User: The site on this guanylate kinase, from a Gammaproteobacteria bacterium, is rich in loops that mix charged side chains with a few nonpolar ones. How can a minibinder compete with water for such a surface?

Target: MTPRLFVVSAPSGTGKTTIVKRLVEENPGVSLAVSHTTRPPREREQDKRDYYFVSDTAFDEIRGDNGFLEHADVFGNRYGTSRREVSEKLASGCQVILEIDWQGAEQVRRAKPDAQGIFLLPPSREELEKRLRGRNTDKPEVVERRFSEARHDVRKWTDFHYVLVNDDIDETCRRMSKILTGDGAQYAVSDLRHRARVEELIGADDW

Starting binder: QPSRRRGYLTADDQADDLIAFVRYMTGGRLIRSAAELLAVLQASPQGRKMLAYYVRENAFDSPEEAARAVYARYQELLRQ

Predicted starting complex, target first:
């Protein structure tokens, strides 16, 4: 089976990180691509596990050598996924997961056309909204902006190769495993029955 | 210019990044007030940039209000 890069994206609140973490833990042939960042590590983060924590100068060296598949500024810090990280993990014989937003996925599609995209959706608009409500002290305009952004992000699913509704974690991981092993054609955005089911979900909830 | 990593960053995620930056700038020294935390953030261009994003993204009325929110989160993390 040919190792491939799989880019996994989701609207905020879908539980993407939980799914990806479990998938990597349960499947020895699956590896996570570790991104670079210029921000300092949080208390419990480890270098080379959570991120490659690098200086601005080191980040600029990689960028200047066209060494990133994708990079961005987020919340005043820099993030990127190196070509080397992905190529080394693929060379080890693993399927490689890159967990990023749809903006990063768009860059990867241009830089690495053979990469496969997987988009995860929450099970309903109600579940999405429930997960996006923050602390009771969050201002209404902040909460409303989160909903607006999430609705925009939901519409990006048609840009991906596969789409899954994340209702049951065990089932989602099973379906992800089928996609990673080449047995996921029924979950393709191009599959007419699957596409119609997703469109009905989105339309019925007025997402 | 905004690209979001690993989905949407919550207010707590943003505060945790600010706290990590403060720890980096102070070598992990205990921060004893929101005013001290604010002063550390405002002492560098990067800290000011991150704070400005946090204020705007969460619609705080001032950097002082934002610093109080970050400090409350800092105190939560110390209790863990």
């Amino acid at each position: 089976m040919t190792p491939r890069l799989f880019v996994v994206s989701a609207p905020s609140g879908t539980g993407k990180t939980t799914i990806v973490k479990r998938l990597v833990e349960e499947n020895p042939g699956v590896s996570l691509a570790v991104s670079h960042t210029t921000r300092p590590p949080r208390e419990r983060e480890q270098d080379k596990r959570d991120y490659y924590f690098v200086s601005d100068t080191a980040f600029d060296e990689i960028r200047g050598d066209n060494g990133f598949l994708e990079h961005a500024d987020v919340f005043g810090n820099r993030y990127g996924t190196s070509r080397r990280e992905v190529s080394e993990k693929l060379a080890s014989g693993c399927q490689v997961i890159l967990e990023i937003d749809w903006q990063g996925a768009e860059q990867v599609r241009r830089a690495k056309p053979d990469a496969q995209g997987i988009f995860l959706l929450p099970p309903s608009r109600e579940e999405l909204e429930k997960r996006l409500r923050g602390r009771n002290t969050d201002k209404p305009e902040v909460v409303e902006r989160r909903f607006s952004e999430a609705r925009h992000d939901v519409r990006k699913w048609t840009d991906f190769h596969y789409v899954l509704v994340n209702d049951d974690i065990d089932e989602t991981c099973r379906r992800m495993s089928k996609i990673l092993t080449g047995d996921g054609a029924q979950y393709a955005v191009s599959d007419l029955r699957h596409r119609a089911r997703v469109e009905e979900l989105i339309g019925a909830d007025d997402w | 210019q905004p690209s979001r990593r690993r989905g949407y960053l919550t207010a707590d995620d943003q505060a945790d990044d600010l706290i990590a930056f403060v720890r980096y700038m102070t070598g992990g020294r205990l921060i004893r007030s929101a005013a001290e935390l604010l002063a550390v953030l405002q002492a560098s261009p990067q800290g000011r940039k991150m704070l400005a994003y946090y204020v705007r993204e969460n619609a705080f009325d001032s950097p002082e209000e934002a610093a109080r929110a970050v400090y409350a989160r800092y105190q939560e993390l110390l209790r863990q």

Expert: In general, by pairing charges and covering nonpolar patches. All structures here are computed, and each effect on binding is judged from a prediction model's rating of the interface, not measured.

User: The starting binder is our first reference. What does p.Arg5Tyr do?

Expert: Binder Arg5, in a loop, forms a salt bridge with target Glu70 and lies against Val74 and Tyr79. The variant scores level with the reference and is set aside. The pose shifts, tyrosine meets target Lys16, and binder Arg4 takes over the bridge, which may compensate.

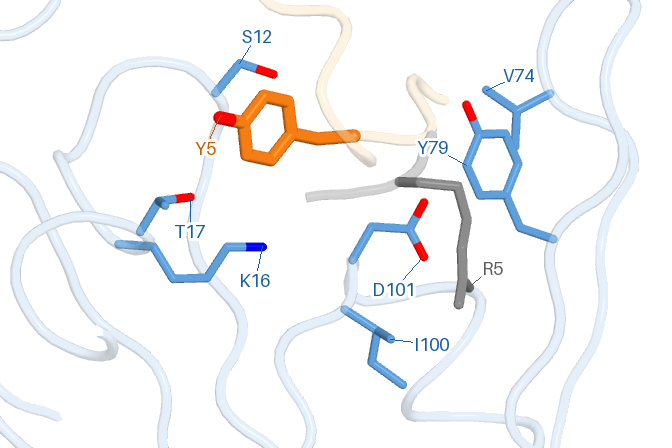
The p.Arg5Tyr site near target Lys16, Val74 and Tyr79, with the old side chain gray, the new one orange and target residues blue. In every panel, a dashed line is a polar contact in that particular model; the discussion ignores those that don't recur across predictions.

User: And p.Arg6Tyr, next door?

Expert: Binder Arg6 only grazes the target, around Tyr51 and Asp101. This replacement scores below the reference. Tyrosine just brushes Asp101, and binder Met50 leaves target Asn77, but these small changes offer no clear explanation.

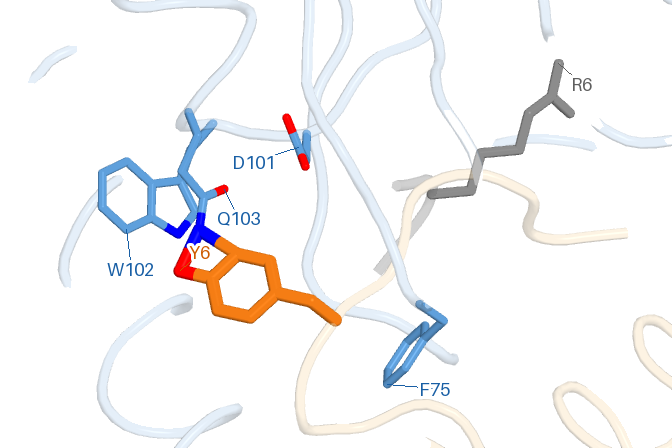
The p.Arg6Tyr site near target Asp101 and Gln103, with the old binder overlaid on the new pose.

User: What about p.Arg4Lys?

Expert: In the same loop, binder Arg4 has a backbone hydrogen bond to target Asp101 and a salt bridge with Glu149. The score is about unchanged, so the reference stays. Lysine finds no lasting partner, suggesting that those contacts are dispensable.

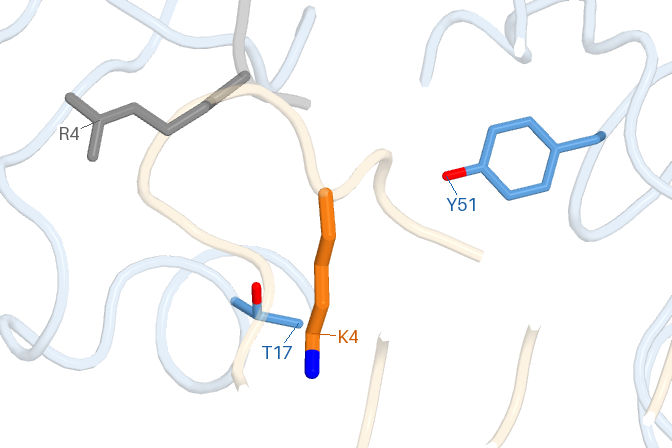
The p.Arg4Lys site near target Thr17 and Tyr51, with the old binder overlaid on the new pose.

User: How does p.Asn58Tyr fare with p.Arg73Tyr?

Expert: Binder Asn58, in helix 3, lightly touches the target around Val142 and Arg146, while Arg73, in helix 4, sits near the like charge of target Arg135. Together they score below the reference. In a shifted pose, Tyr73 skims Arg135, and target Arg146 meets Tyr58 and pairs with binder Glu57. The contacts don't explain the drop, and neither replacement can be blamed alone.

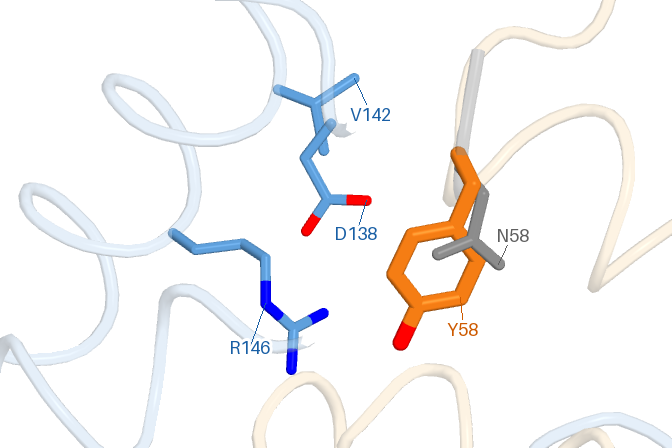
The p.Asn58Tyr site with target Asp138, Val142 and Arg146.

User: And p.Phe21Leu with p.Glu57Lys?

Expert: Binder Phe21, in helix 1, rests on target Pro40. Glu57, in helix 3, holds target Arg145 by a salt bridge and a backbone hydrogen bond. The variant roughly ties with the reference and is not kept. The pose moves, but leucine still covers Pro40, and lysine keeps the backbone bond while pairing with target Glu149, so gains and losses may cancel.

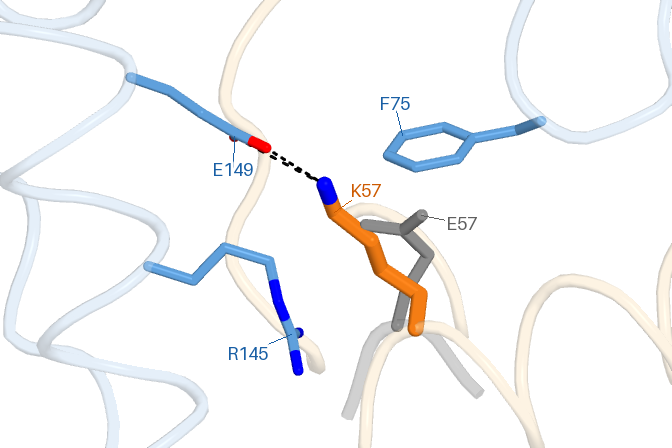
The p.Glu57Lys site with target Phe75, Arg145 and Glu149.

User: What happens with p.Ala20Arg?

Expert: Binder Ala20, in helix 1, sits against target Arg42. Arginine here scores below the reference. It pairs with target Glu43 but brings positive charge beside Arg42; the pose shifts, and binder Asp17 loses its bridge to target Arg39. Repulsion or crowding probably outweighs the new pair.

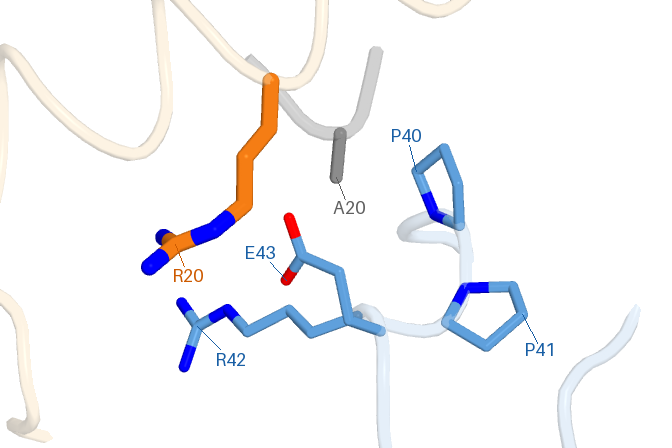
The p.Ala20Arg site with target Arg42 and Glu43.

User: What about p.Asp12Glu with p.Glu57Asn?

Expert: Binder Asp12, in helix 1, bridges to target Arg135, as Glu57 does to target Arg145. This variant scores above the reference and takes its place. Asn57 keeps the backbone bond and reaches target Phe75, while Glu12 has no stable partner. Arg135 also parts from binder Arg73 and Glu76, removing both a repulsion and an attraction. Either replacement could be responsible.

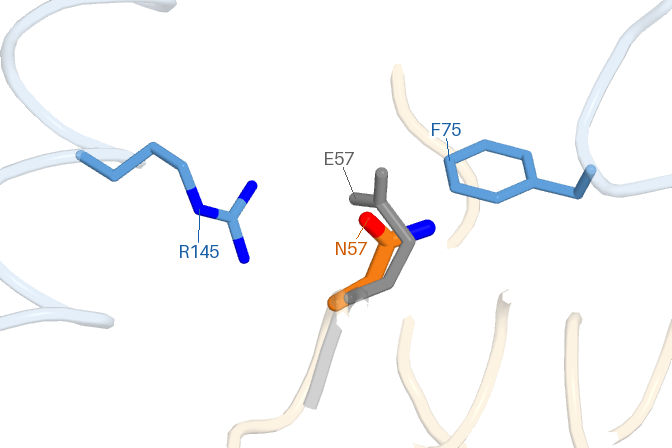
The p.Glu57Asn site with target Phe75 and Arg145.

User: On that background, what does p.Lys49Glu do?

Expert: Binder Lys49, in helix 3, lies against target Gly76. The charge reversal scores below the reference. Glutamate touches target Phe75 and hydrogen-bonds to the Gly76 backbone, but binder Met50, Tyr53 and Asn57 lose contacts along that loop. Disturbed packing is a plausible cause.

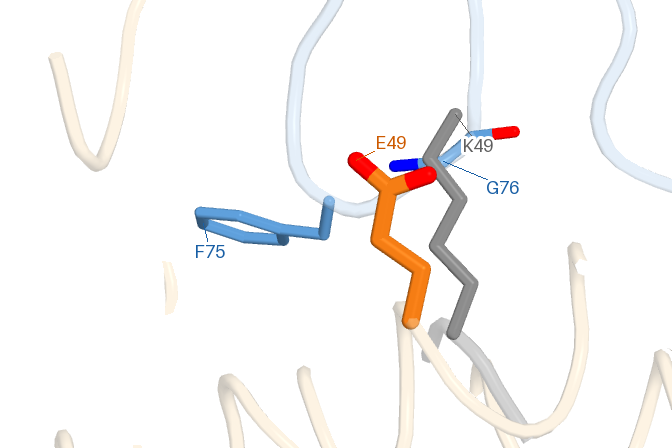
The p.Lys49Glu site with target Phe75 and Gly76.

User: And p.Asp17Ser?

Expert: From helix 1, binder Asp17 forms salt bridges with target Arg39 and Arg42. The variant scores far below the reference. Serine manages only a hydrogen bond to Arg42, binder Asp16 loses its contact with that arginine, and the pose shifts. A neutral hydroxyl apparently cannot stand in for a carboxylate between these positive charges.

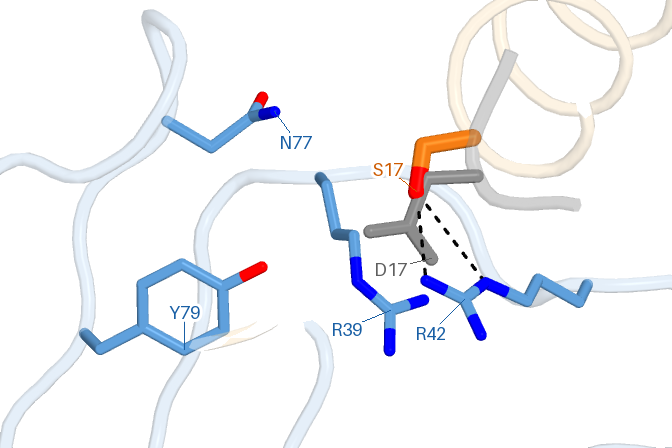
The p.Asp17Ser site with target Arg39 and Arg42.

User: How about p.Tyr24Glu?

Expert: Binder Tyr24, also in helix 1, covers target Pro40. The score falls below that of the reference. Glutamate still reaches the proline, while binder Asn58 loses a hydrogen bond to target Arg146. A charged group is probably a poor partner for proline's nonpolar ring.

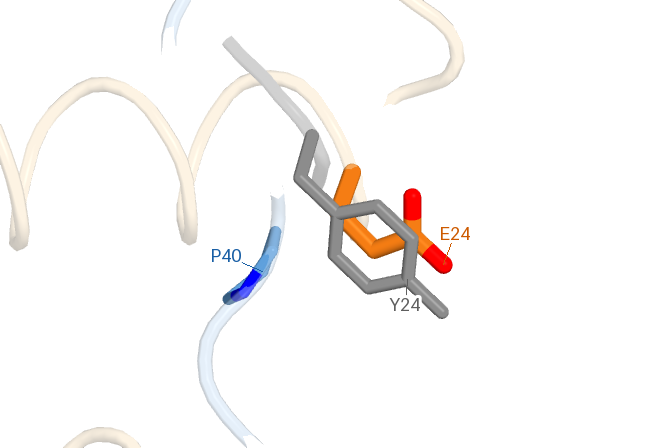
The p.Tyr24Glu site with target Pro40.

User: What does p.Arg6Tyr do in this reference?

Expert: Here binder Arg6 leans on target Tyr51 and Tyr79. The variant scores below the reference. The pose changes, tyrosine only skims target Gln103, and binder Asn58 lets go of target Arg146. Lost loop packing may contribute.

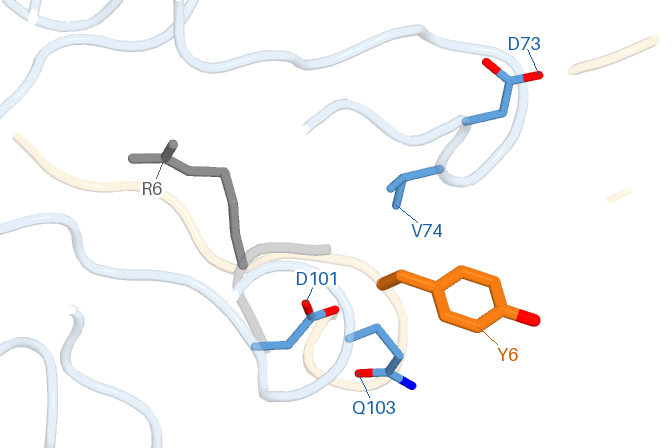
The p.Arg6Tyr site near target Val74 and Gln103, with the old binder overlaid on the new pose.

User: And p.Asn57Asp?

Expert: Binder Asn57 touches target Phe75 and has the backbone bond to Arg145. Aspartate scores above it, making this variant the reference. The backbone bond persists, binder Asp17 and Leu18 now meet Phe75, and binder Leu9 meets target Val74, although some contacts elsewhere lapse. That packing may help, as may negative charge near Arg145, though no salt bridge to it appears.

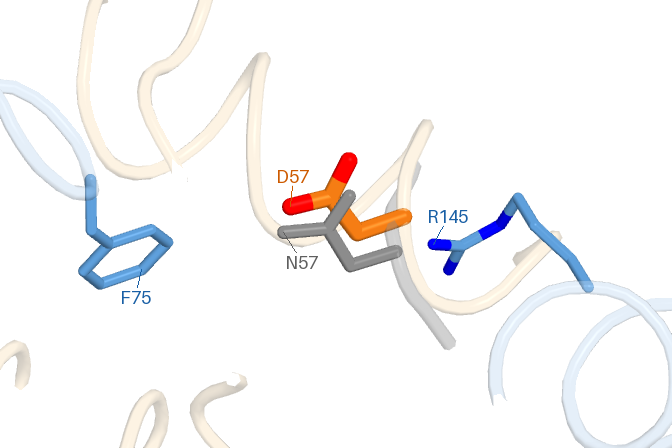
The p.Asn57Asp site with target Phe75 and Arg145.

User: What if p.Arg6Tyr comes with p.Tyr53Glu?

Expert: Binder Arg6 now pairs with target Glu70 and has a backbone bond to Asp101. Tyr53, in helix 3, covers target Phe75 and Gly76. The combination scores on a par with the reference, which stands. Tyr6 grazes target Val74, Glu53 still touches Phe75, and binder Glu12 loses a bridge to target Arg135 that the reference has. The separate effects cannot be untangled.

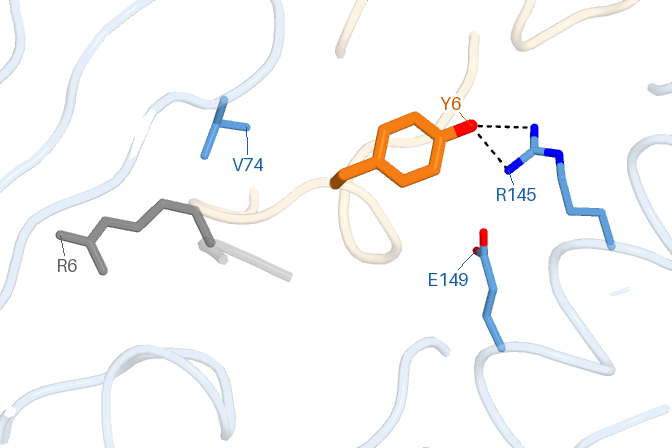
The p.Arg6Tyr site near target Val74 and Arg145, with the old binder overlaid on the new pose.

User: And p.Tyr53Leu alone?

Expert: This removes the binder ring lying over target Phe75 and Gly76. The variant scores above the reference and is carried forward. Leucine keeps the Phe75 contact, and binder Arg23 gains a hydrogen bond to the backbone of target Pro41. A smaller nonpolar side chain may fit the phenyl ring more comfortably.

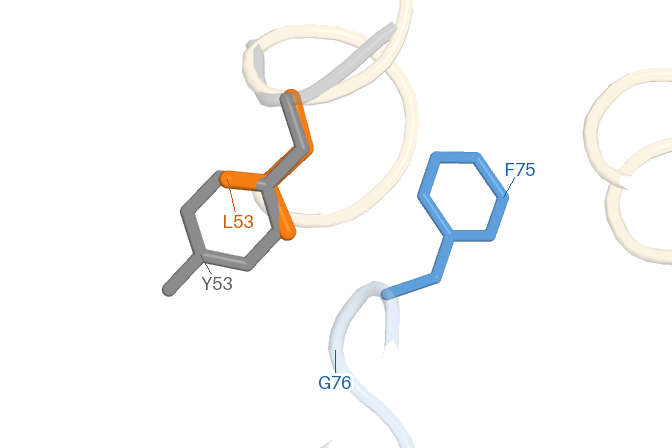
The p.Tyr53Leu site with target Phe75 and Gly76.

User: What about p.Tyr24Met?

Expert: Binder Tyr24 still rests on target Pro40. Methionine scores about the same, so tyrosine stays. The proline remains covered, and binder Arg23 trades its bond to target Pro41 for a bridge with Glu43. Given the glutamate result, nonpolar character seems to matter more here than aromaticity.

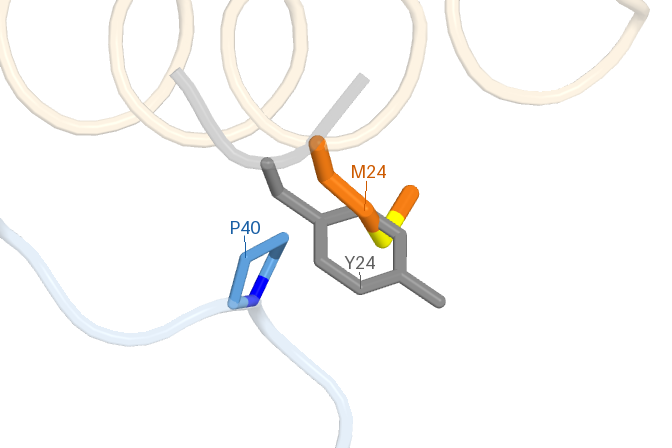
The p.Tyr24Met site with target Pro40.

User: Which design ranks highest overall?

Expert: The one carrying p.Asp12Glu, p.Tyr53Leu and p.Glu57Asp relative to the start. It scores far above the starting binder, and its interface is predicted with confidence.

Its sequence: QPSRRRGYLTAEDQADDLIAFVRYMTGGRLIRSAAELLAVLQASPQGRKMLALYVRDNAFDSPEEAARAVYARYQELLRQ

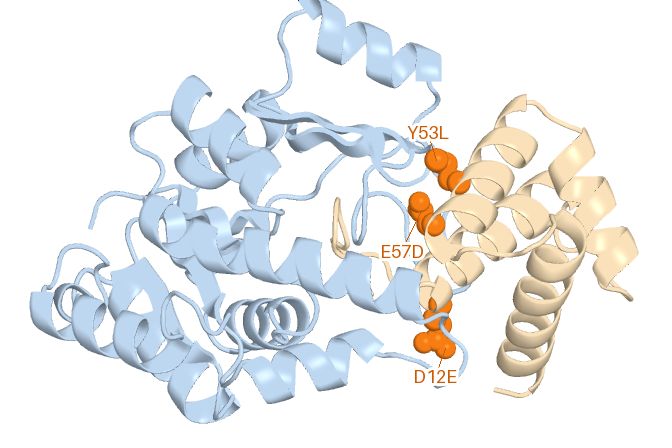
The whole final complex, with the target pale blue, the binder pale orange and side chains that differ from the start as orange spheres.

User: So what does this target want from a binder?

Expert: The predictions most strongly favor a carboxylate at binder position 17, between target Arg39 and Arg42. They also favor nonpolar cover for target Pro40 from binder positions 21 and 24, and for target Phe75 from binder Leu18, Met50, Leu53 and Tyr54, although in that cluster only position 53 is varied. At binder position 57, aspartate does best, with a backbone bond to target Arg145.

They disfavor arginine in place of the binder's small Ala20, glutamate at 24 or 49, and tyrosine alone at 6. Binder loop positions 4 and 5 appear more tolerant.